Side-chain changes in a nanobody designed against a LytTR family DNA-binding domain

The starting design was a nanobody (VHH) modelled against a LytTR family DNA-binding domain-containing protein from Weeksellaceae, of which the sequence used may be a single domain. None of the binders was made or assayed, and all structures and binding effects are computed. Numbering is sequential along each chain and follows no antibody scheme.

Target sequence: MYDDTIKDIIQKLNPEIFFKINRKFIVNKEAVTEIIKHSSQKVEIKLFPEPEVNAEVFISKMQIAECLNWLNK

Starting nanobody: DVQLVESGGGLVNPGGSLRLSCAASGRTFSRRSMGWFRQAPGKEREFVVAISSSGSTVDAVSLEGRFTISRDNAKNTVYLQINSLRPEDTAVYYCASFFHRLDVDGIYILGVDYWGQGTLVTVSS

The predicted pose of the binder on its target:
Amino acid sequence: MYDDTIKDIIQKLNPEIFFKINRKFIVNKEAVTEIIKHSSQKVEIKLFPEPEVNAEVFISKMQIAECLNWLNK
Amino acid sequence: DVQLVESGGGLVNPGGSLRLSCAASGRTFSRRSMGWFRQAPGKEREFVVAISSSGSTVDAVSLEGRFTISRDNAKNTVYLQINSLRPEDTAVYYCASFFHRLDVDGIYILGVDYWGQGTLVTVSS
């Protein structure tokens, strides 16, 4: 699934540029196309390219404040 | 490496239309999702619209559908059609290439890995 170029990118993930939003997703800001606040404890994000998993993507509850601050920088 | 070169920017009147082009290098263009971002003076760069390799599109809701992306894989080119131009649309418009990977542990890694140098669109008062 991965070539050498992609492995290099993964190994060099810069935390100022990439954020782990939950157990399954590591993204840079530009992959986030919409933020949907359902409540203070339930924040959904839309991603592009669309993940092959047919499921809504939520920011981990413990990461919501930090993630929203990171997105606003 | 992928190289992206935007063109088509310029001075336009309010209410007018403009078509931007982004020429991409390399055979991998047809397998890449592509998009447009913009940066107005003094503002952060913001998402405008994107198109997947299969042709599905997503646009920023705040732009009210005035921005349409298309692609021509034979020419390795992505287009941005901007309609009903307003002074607040004045910005440098950037073409972008997305990457999407799923590692063996089931973790998705998403982002933009290549940017053009931008083309300036100025909407007169």

The nanobody sat with its long CDR3 alongside a target strand. Binder Y108 formed backbone-to-backbone hydrogen bonds with target K24 and I26, L110 did so with I26 and N28, and V112 added a backbone hydrogen bond to N28. The target loop residue F48 lay against binder S33, A50, S52, V58 and F98, while binder F99 met target F18. The framework also took part: R45 formed a salt bridge with target E30, F37 and W115 flanked the same glutamate, and F47 rested on target T33. Each mutant was made from the current lead, initially this design, and compared with it.

The first mutant carried L110W, in CDR3, where the leucine side chain had rested against the target strand residues V27 and L47. Predicted binding was reduced, and the change was dropped. The mutant could not be placed on the target with confidence. The large, rigid indole probably did not fit the space used by leucine, and crowding here could also have disturbed the backbone pairing.

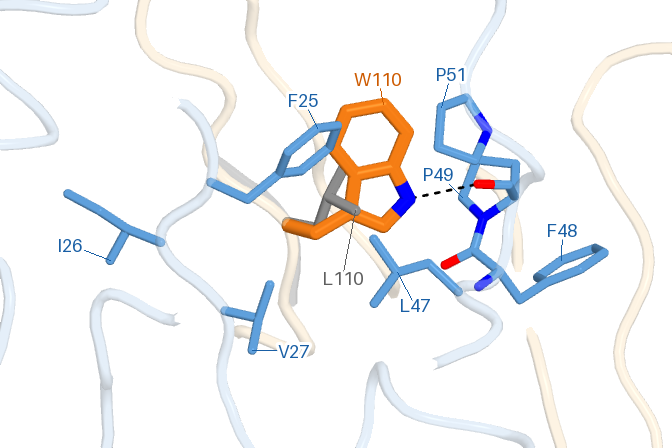
L110W beside target V27, L47 and nearby residues, with the old side chain in gray, the new one in orange and the target's residues in blue. Only one of the repeated predictions is pictured each time, with dashes for its possible hydrogen bonds; the text follows the consensus of the predictions, so the two can differ.

S33L replaced a small CDR1 residue that lay against target F48 and P49. This change was expected to hurt, so serine stayed. No reliable binding pose emerged. Although leucine is a natural partner for an aromatic ring, several binder side chains already surrounded F48, and there may have been no room for a longer one.

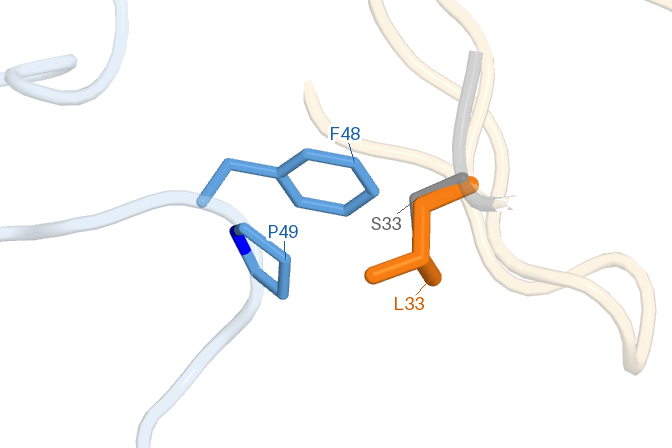
S33L with target F48 and P49.

In CDR3, F98I altered another residue in contact with target F48 and P49. The mutant came out behind in the prediction and was set aside. Its position on the target was uncertain. A flat aromatic ring can lie against both phenylalanine and proline, and the shorter, β-branched isoleucine presumably could not supply that surface despite being hydrophobic.

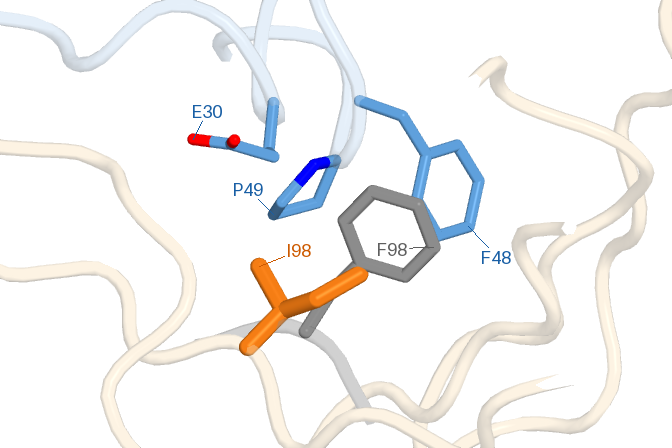
F98I with target E30, F48 and P49.

F98Y added a hydroxyl to the same ring beside target F48 and P49. Predicted binding was greatly improved, and this mutant became the current lead. Tyrosine kept the contacts with F48 and P49, and binder I109 gained one with target I26. Together with F98I, this suggested that the position needed an aromatic ring. The hydroxyl may have suited the polar surroundings near target E30, but no hydrogen bond from it was identified, and the contacts did not explain the size of the gain.

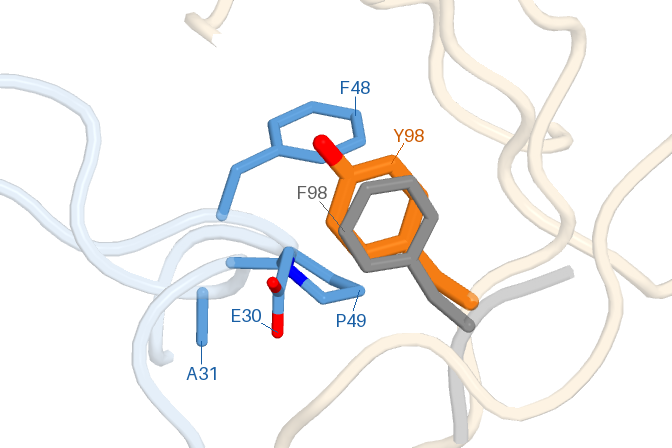
F98Y with target E30, A31, F48 and P49.

R101K exchanged one positive CDR3 side chain for another. In the current lead, the arginine lay against target Y2 and I9, near the N-terminus. Predicted binding was essentially unchanged, and arginine was retained. The lysine made no consistent contact with the target, which suggested that the arginine's contacts had contributed little.

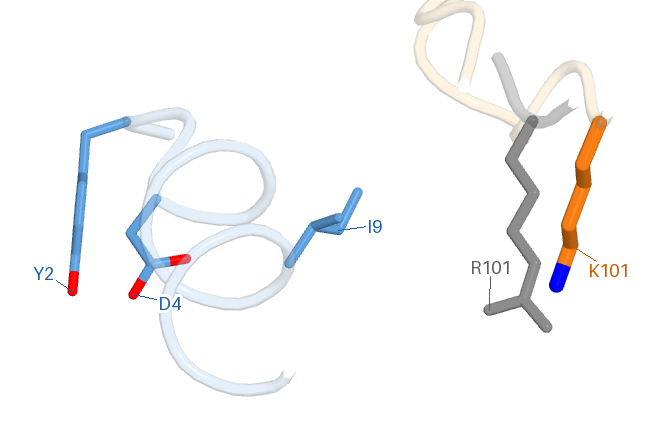
R101K with target Y2, D4 and I9.

H100L changed the adjacent histidine, which only grazed target Y2 and P49 in the current lead. The change was expected to enhance affinity and was carried forward, making F98Y/H100L the current lead. Leucine settled against P49, and binder L110 also reached this proline, while binder Y108 lost its contact with target V53. A nonpolar side chain probably matched the proline ring better than the polar imidazole had, extending the hydrophobic cluster around it.

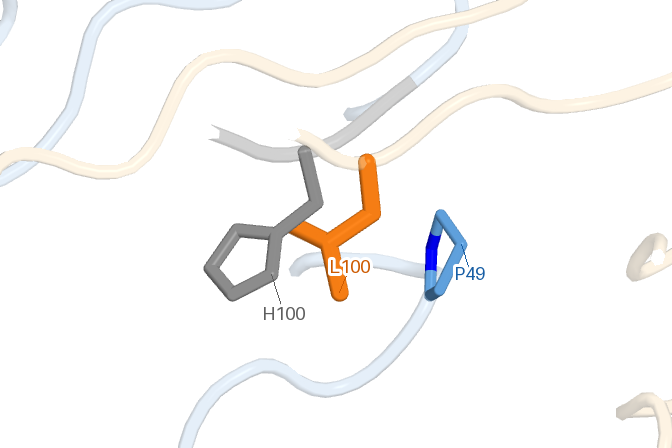
H100L with target P49.

G111P was placed between binder L110 and V112, both hydrogen bonded to target N28. The glycine itself only brushed target N28 and A31. The mutant scored far below the current lead in the prediction and was discarded. It had no dependable pose. Proline adds bulk, restricts the backbone and removes an amide hydrogen, any of which could have upset a segment held so close to the target.

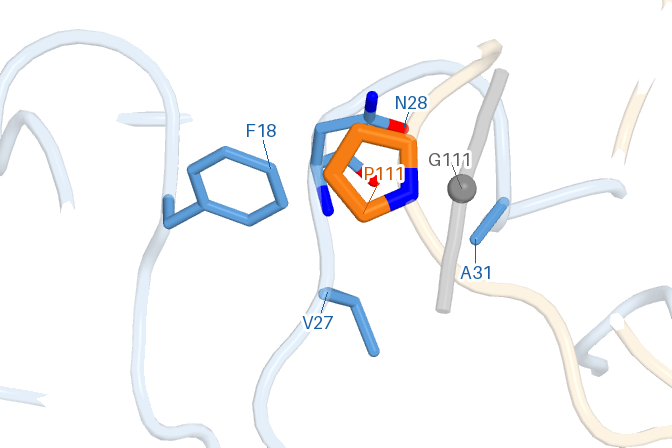
G111P, with the mutant laid onto the earlier design's pose, beside target F18, V27, N28 and A31.

In CDR2, I51N put a polar amide in place of an isoleucine that had only marginal contact with target F48. The prediction showed no real difference, and the change was not kept. Asparagine was just as marginal a neighbour of F48. The side chain at this position apparently did little at the interface, even though the residues on either side lay against that ring.

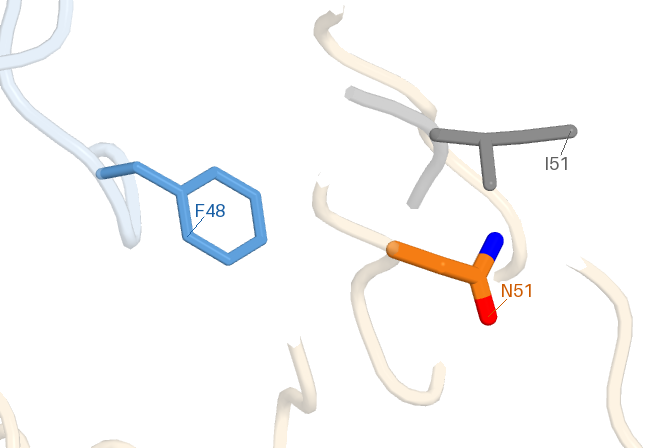
I51N with target F48.

L102Y introduced an aromatic ring at a CDR3 position where leucine had no persistent target contact. The mutant came out level with the current lead in the prediction, so leucine remained. Tyrosine also failed to engage the target, and its extra surface presumably had nothing to rest on.

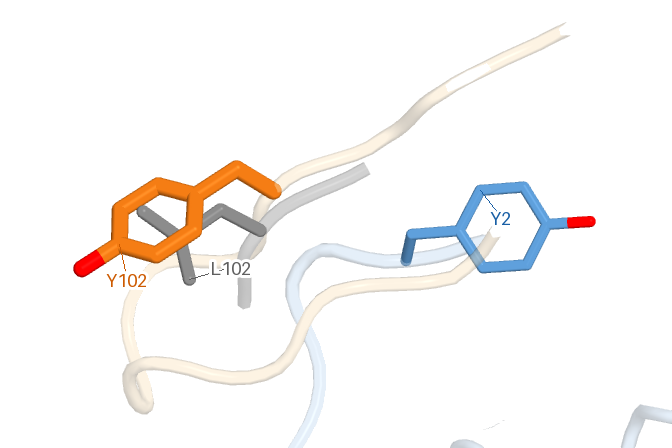
L102Y with target Y2.

L110V shortened a side chain that by now contacted target V27, A31, L47, P49 and P51. This was expected to reduce affinity sharply, and the current lead stood. Valine preserved the backbone hydrogen bonds to I26 and N28 but, of the side-chain partners, kept only A31; elsewhere, binder I109 gained a contact with target I6. Valine was evidently too short to fill the hydrophobic pocket, and backbone pairing did not make up for it. With tryptophan also disfavored, the pocket appeared to be sized for leucine.

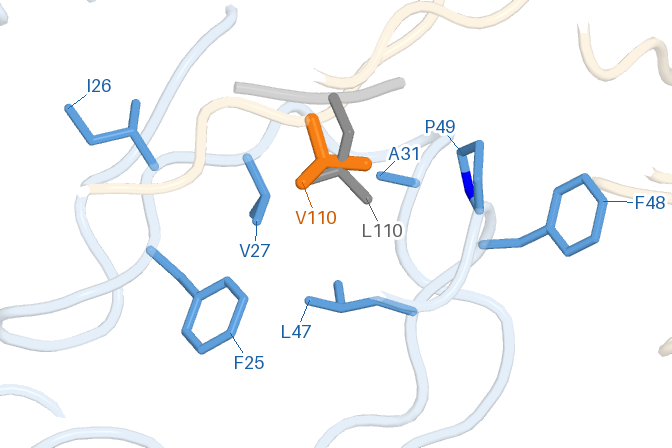
L110V with target V27, A31, L47, P49 and nearby residues.

G111H put an imidazole on the glycine that skimmed target N28 and A31. Predicted binding was greatly reduced, and the change was rejected. No well-defined complex was obtained. Histidine keeps the amide hydrogen that proline lacks, so a shortage of space, or a need for glycine's backbone freedom, was the likelier explanation for both results.

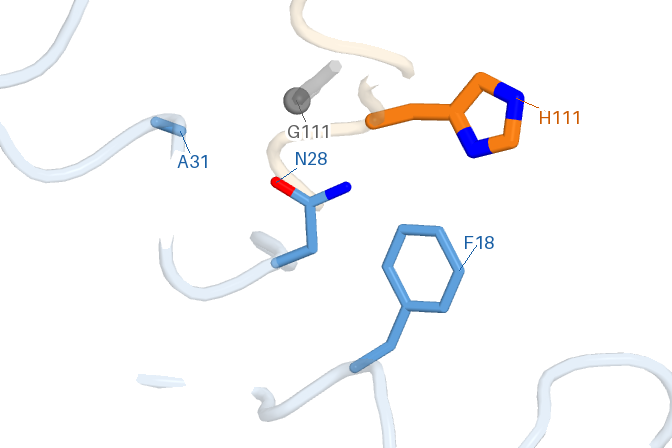
G111H, with the mutant laid onto the earlier design's pose, beside target F18, N28 and A31.

I109D brought a negative charge into the CDR3 strand, where isoleucine had lain against target I9, in a helix, and I26, in the paired strand. The mutant fell far behind in the prediction, and isoleucine was kept. Its binding mode could not be established. Aspartate would have removed hydrophobic contact and placed a carboxylate among nonpolar residues, where shedding its water is costly.

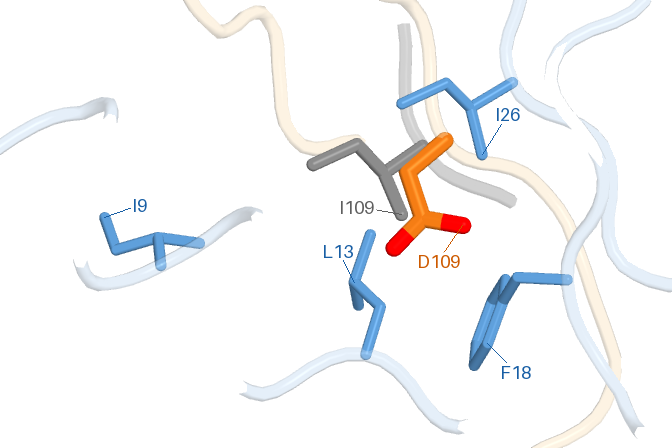
I109D with target I9, L13, F18 and I26.

R101Y replaced the arginine, which in the current lead made only glancing contact with target Y2 and I9. The change was expected neither to help nor to hurt appreciably, and it was not adopted. Tyrosine lay against target I10, and binder I109 gained a contact with L13. Because arginine, lysine and tyrosine fared alike, contacts from this position to the target's N-terminal region seemed to matter little.

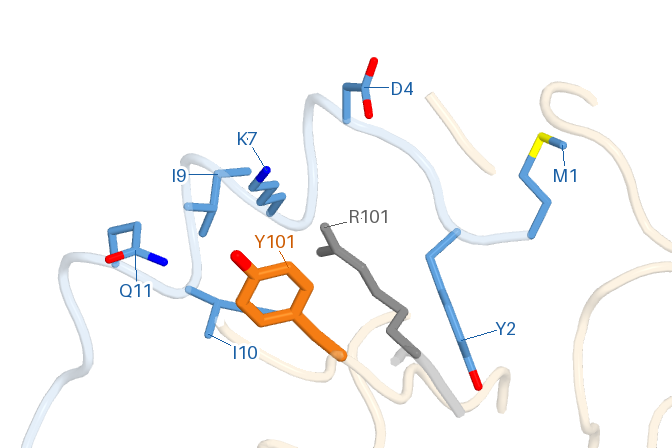
R101Y with target Y2, I9, I10 and nearby residues.

G111S gave a small polar side chain to the glycine next to target N28 and A31. It was expected to hurt considerably, so glycine stayed. Serine contacted target F18 and N28, and binder L110 gained F25, but binder F99 lost F18, I109 lost I26 and L110 lost A31. Even this small addition seemed to shift the loop and loosen its hydrophobic contacts. As with proline and histidine, the result pointed to a tight space or a backbone shape best served by glycine.

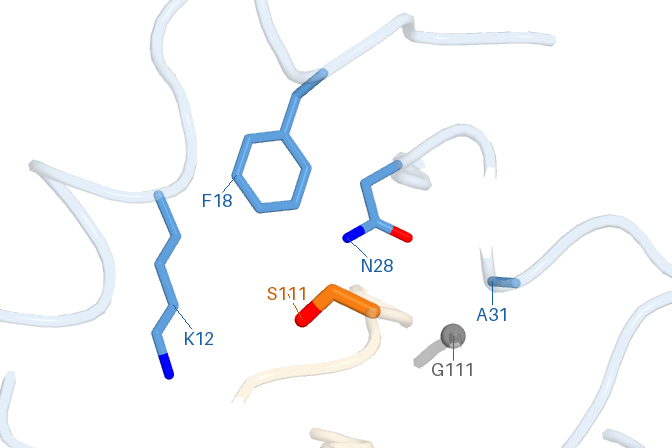
G111S with target K12, F18, N28 and A31.

V104L lengthened a CDR3 side chain that had no lasting contact with the target. Predicted binding was about the same, and the current lead was unaltered. Leucine likewise stayed clear of the target, so the added hydrophobic surface probably went unused.

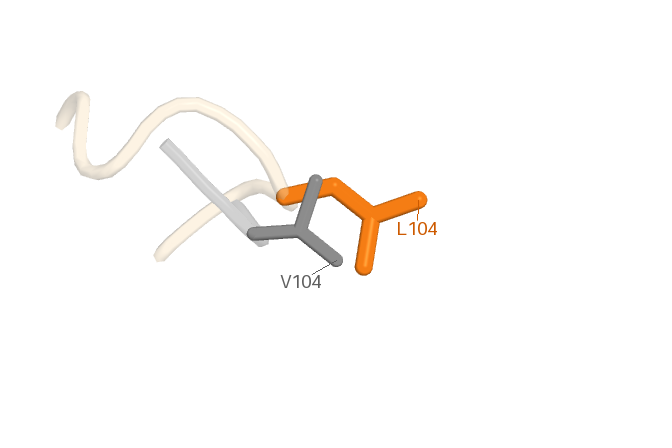
V104L, with the old binder laid onto the new pose and no target residue near enough to be drawn.

S52D introduced a carboxylate in CDR2, where serine had rested against target F48. The mutant scored about even with the current lead in the prediction and was not taken forward. Aspartate maintained the contact with F48. Unlike position 109, this site may have been open enough to solvent for the charge to remain hydrated.

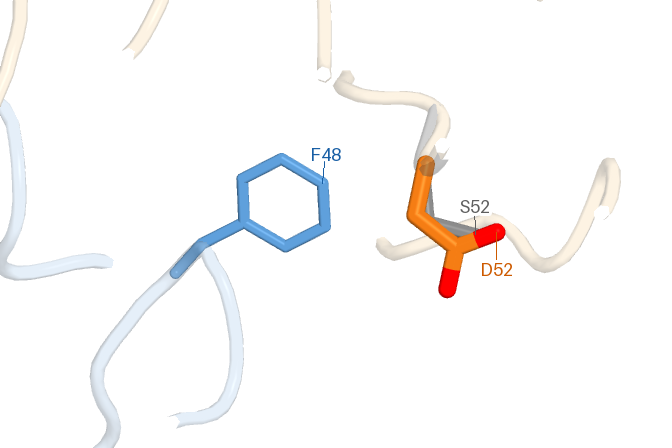
S52D with target F48.

The best design overall was F98Y/H100L. Its predicted binding was far above that of the starting nanobody, although the modelled interface carried only moderate confidence.

Final nanobody: DVQLVESGGGLVNPGGSLRLSCAASGRTFSRRSMGWFRQAPGKEREFVVAISSSGSTVDAVSLEGRFTISRDNAKNTVYLQINSLRPEDTAVYYCASYFLRLDVDGIYILGVDYWGQGTLVTVSS

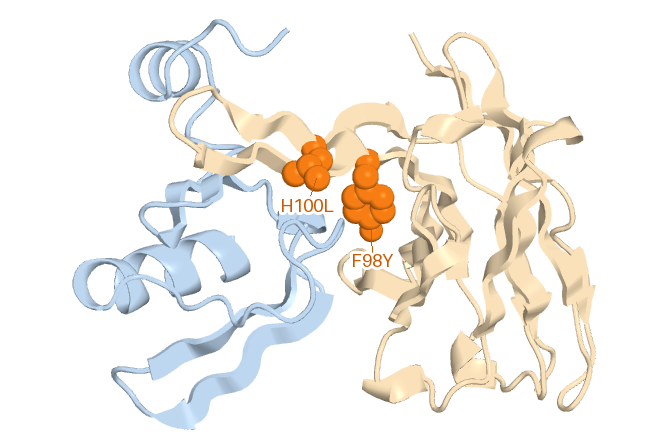
The whole final complex, with the target in pale blue, the binder in pale orange and the side chains changed from the start, Y98 and L100, as orange spheres.

The predictions favored a binder that paired its CDR3 backbone with target K24, I26 and N28 and supported that pairing with closely fitted hydrophobic side chains. These were leucine at binder position 110, in the pocket lined by target V27, A31, L47, P49 and P51, and a nonpolar residue such as isoleucine at 109, against I9 and I26, with glycine following at 111. At the target's F48 and P49, they favored an aromatic ring at binder position 98, tyrosine above phenylalanine, with leucine at 100 and the small serine at 33. The framework contacts with target E30 and T33 were present in both the starting and final designs but were not varied. The predictions argued against any tested replacement for binder G111, a larger or smaller residue at 110, a negative charge at 109, loss of the ring at 98 and added bulk at 33. Binder positions 51, 52, 101, 102 and 104 tolerated the changes tried but offered no predicted gain.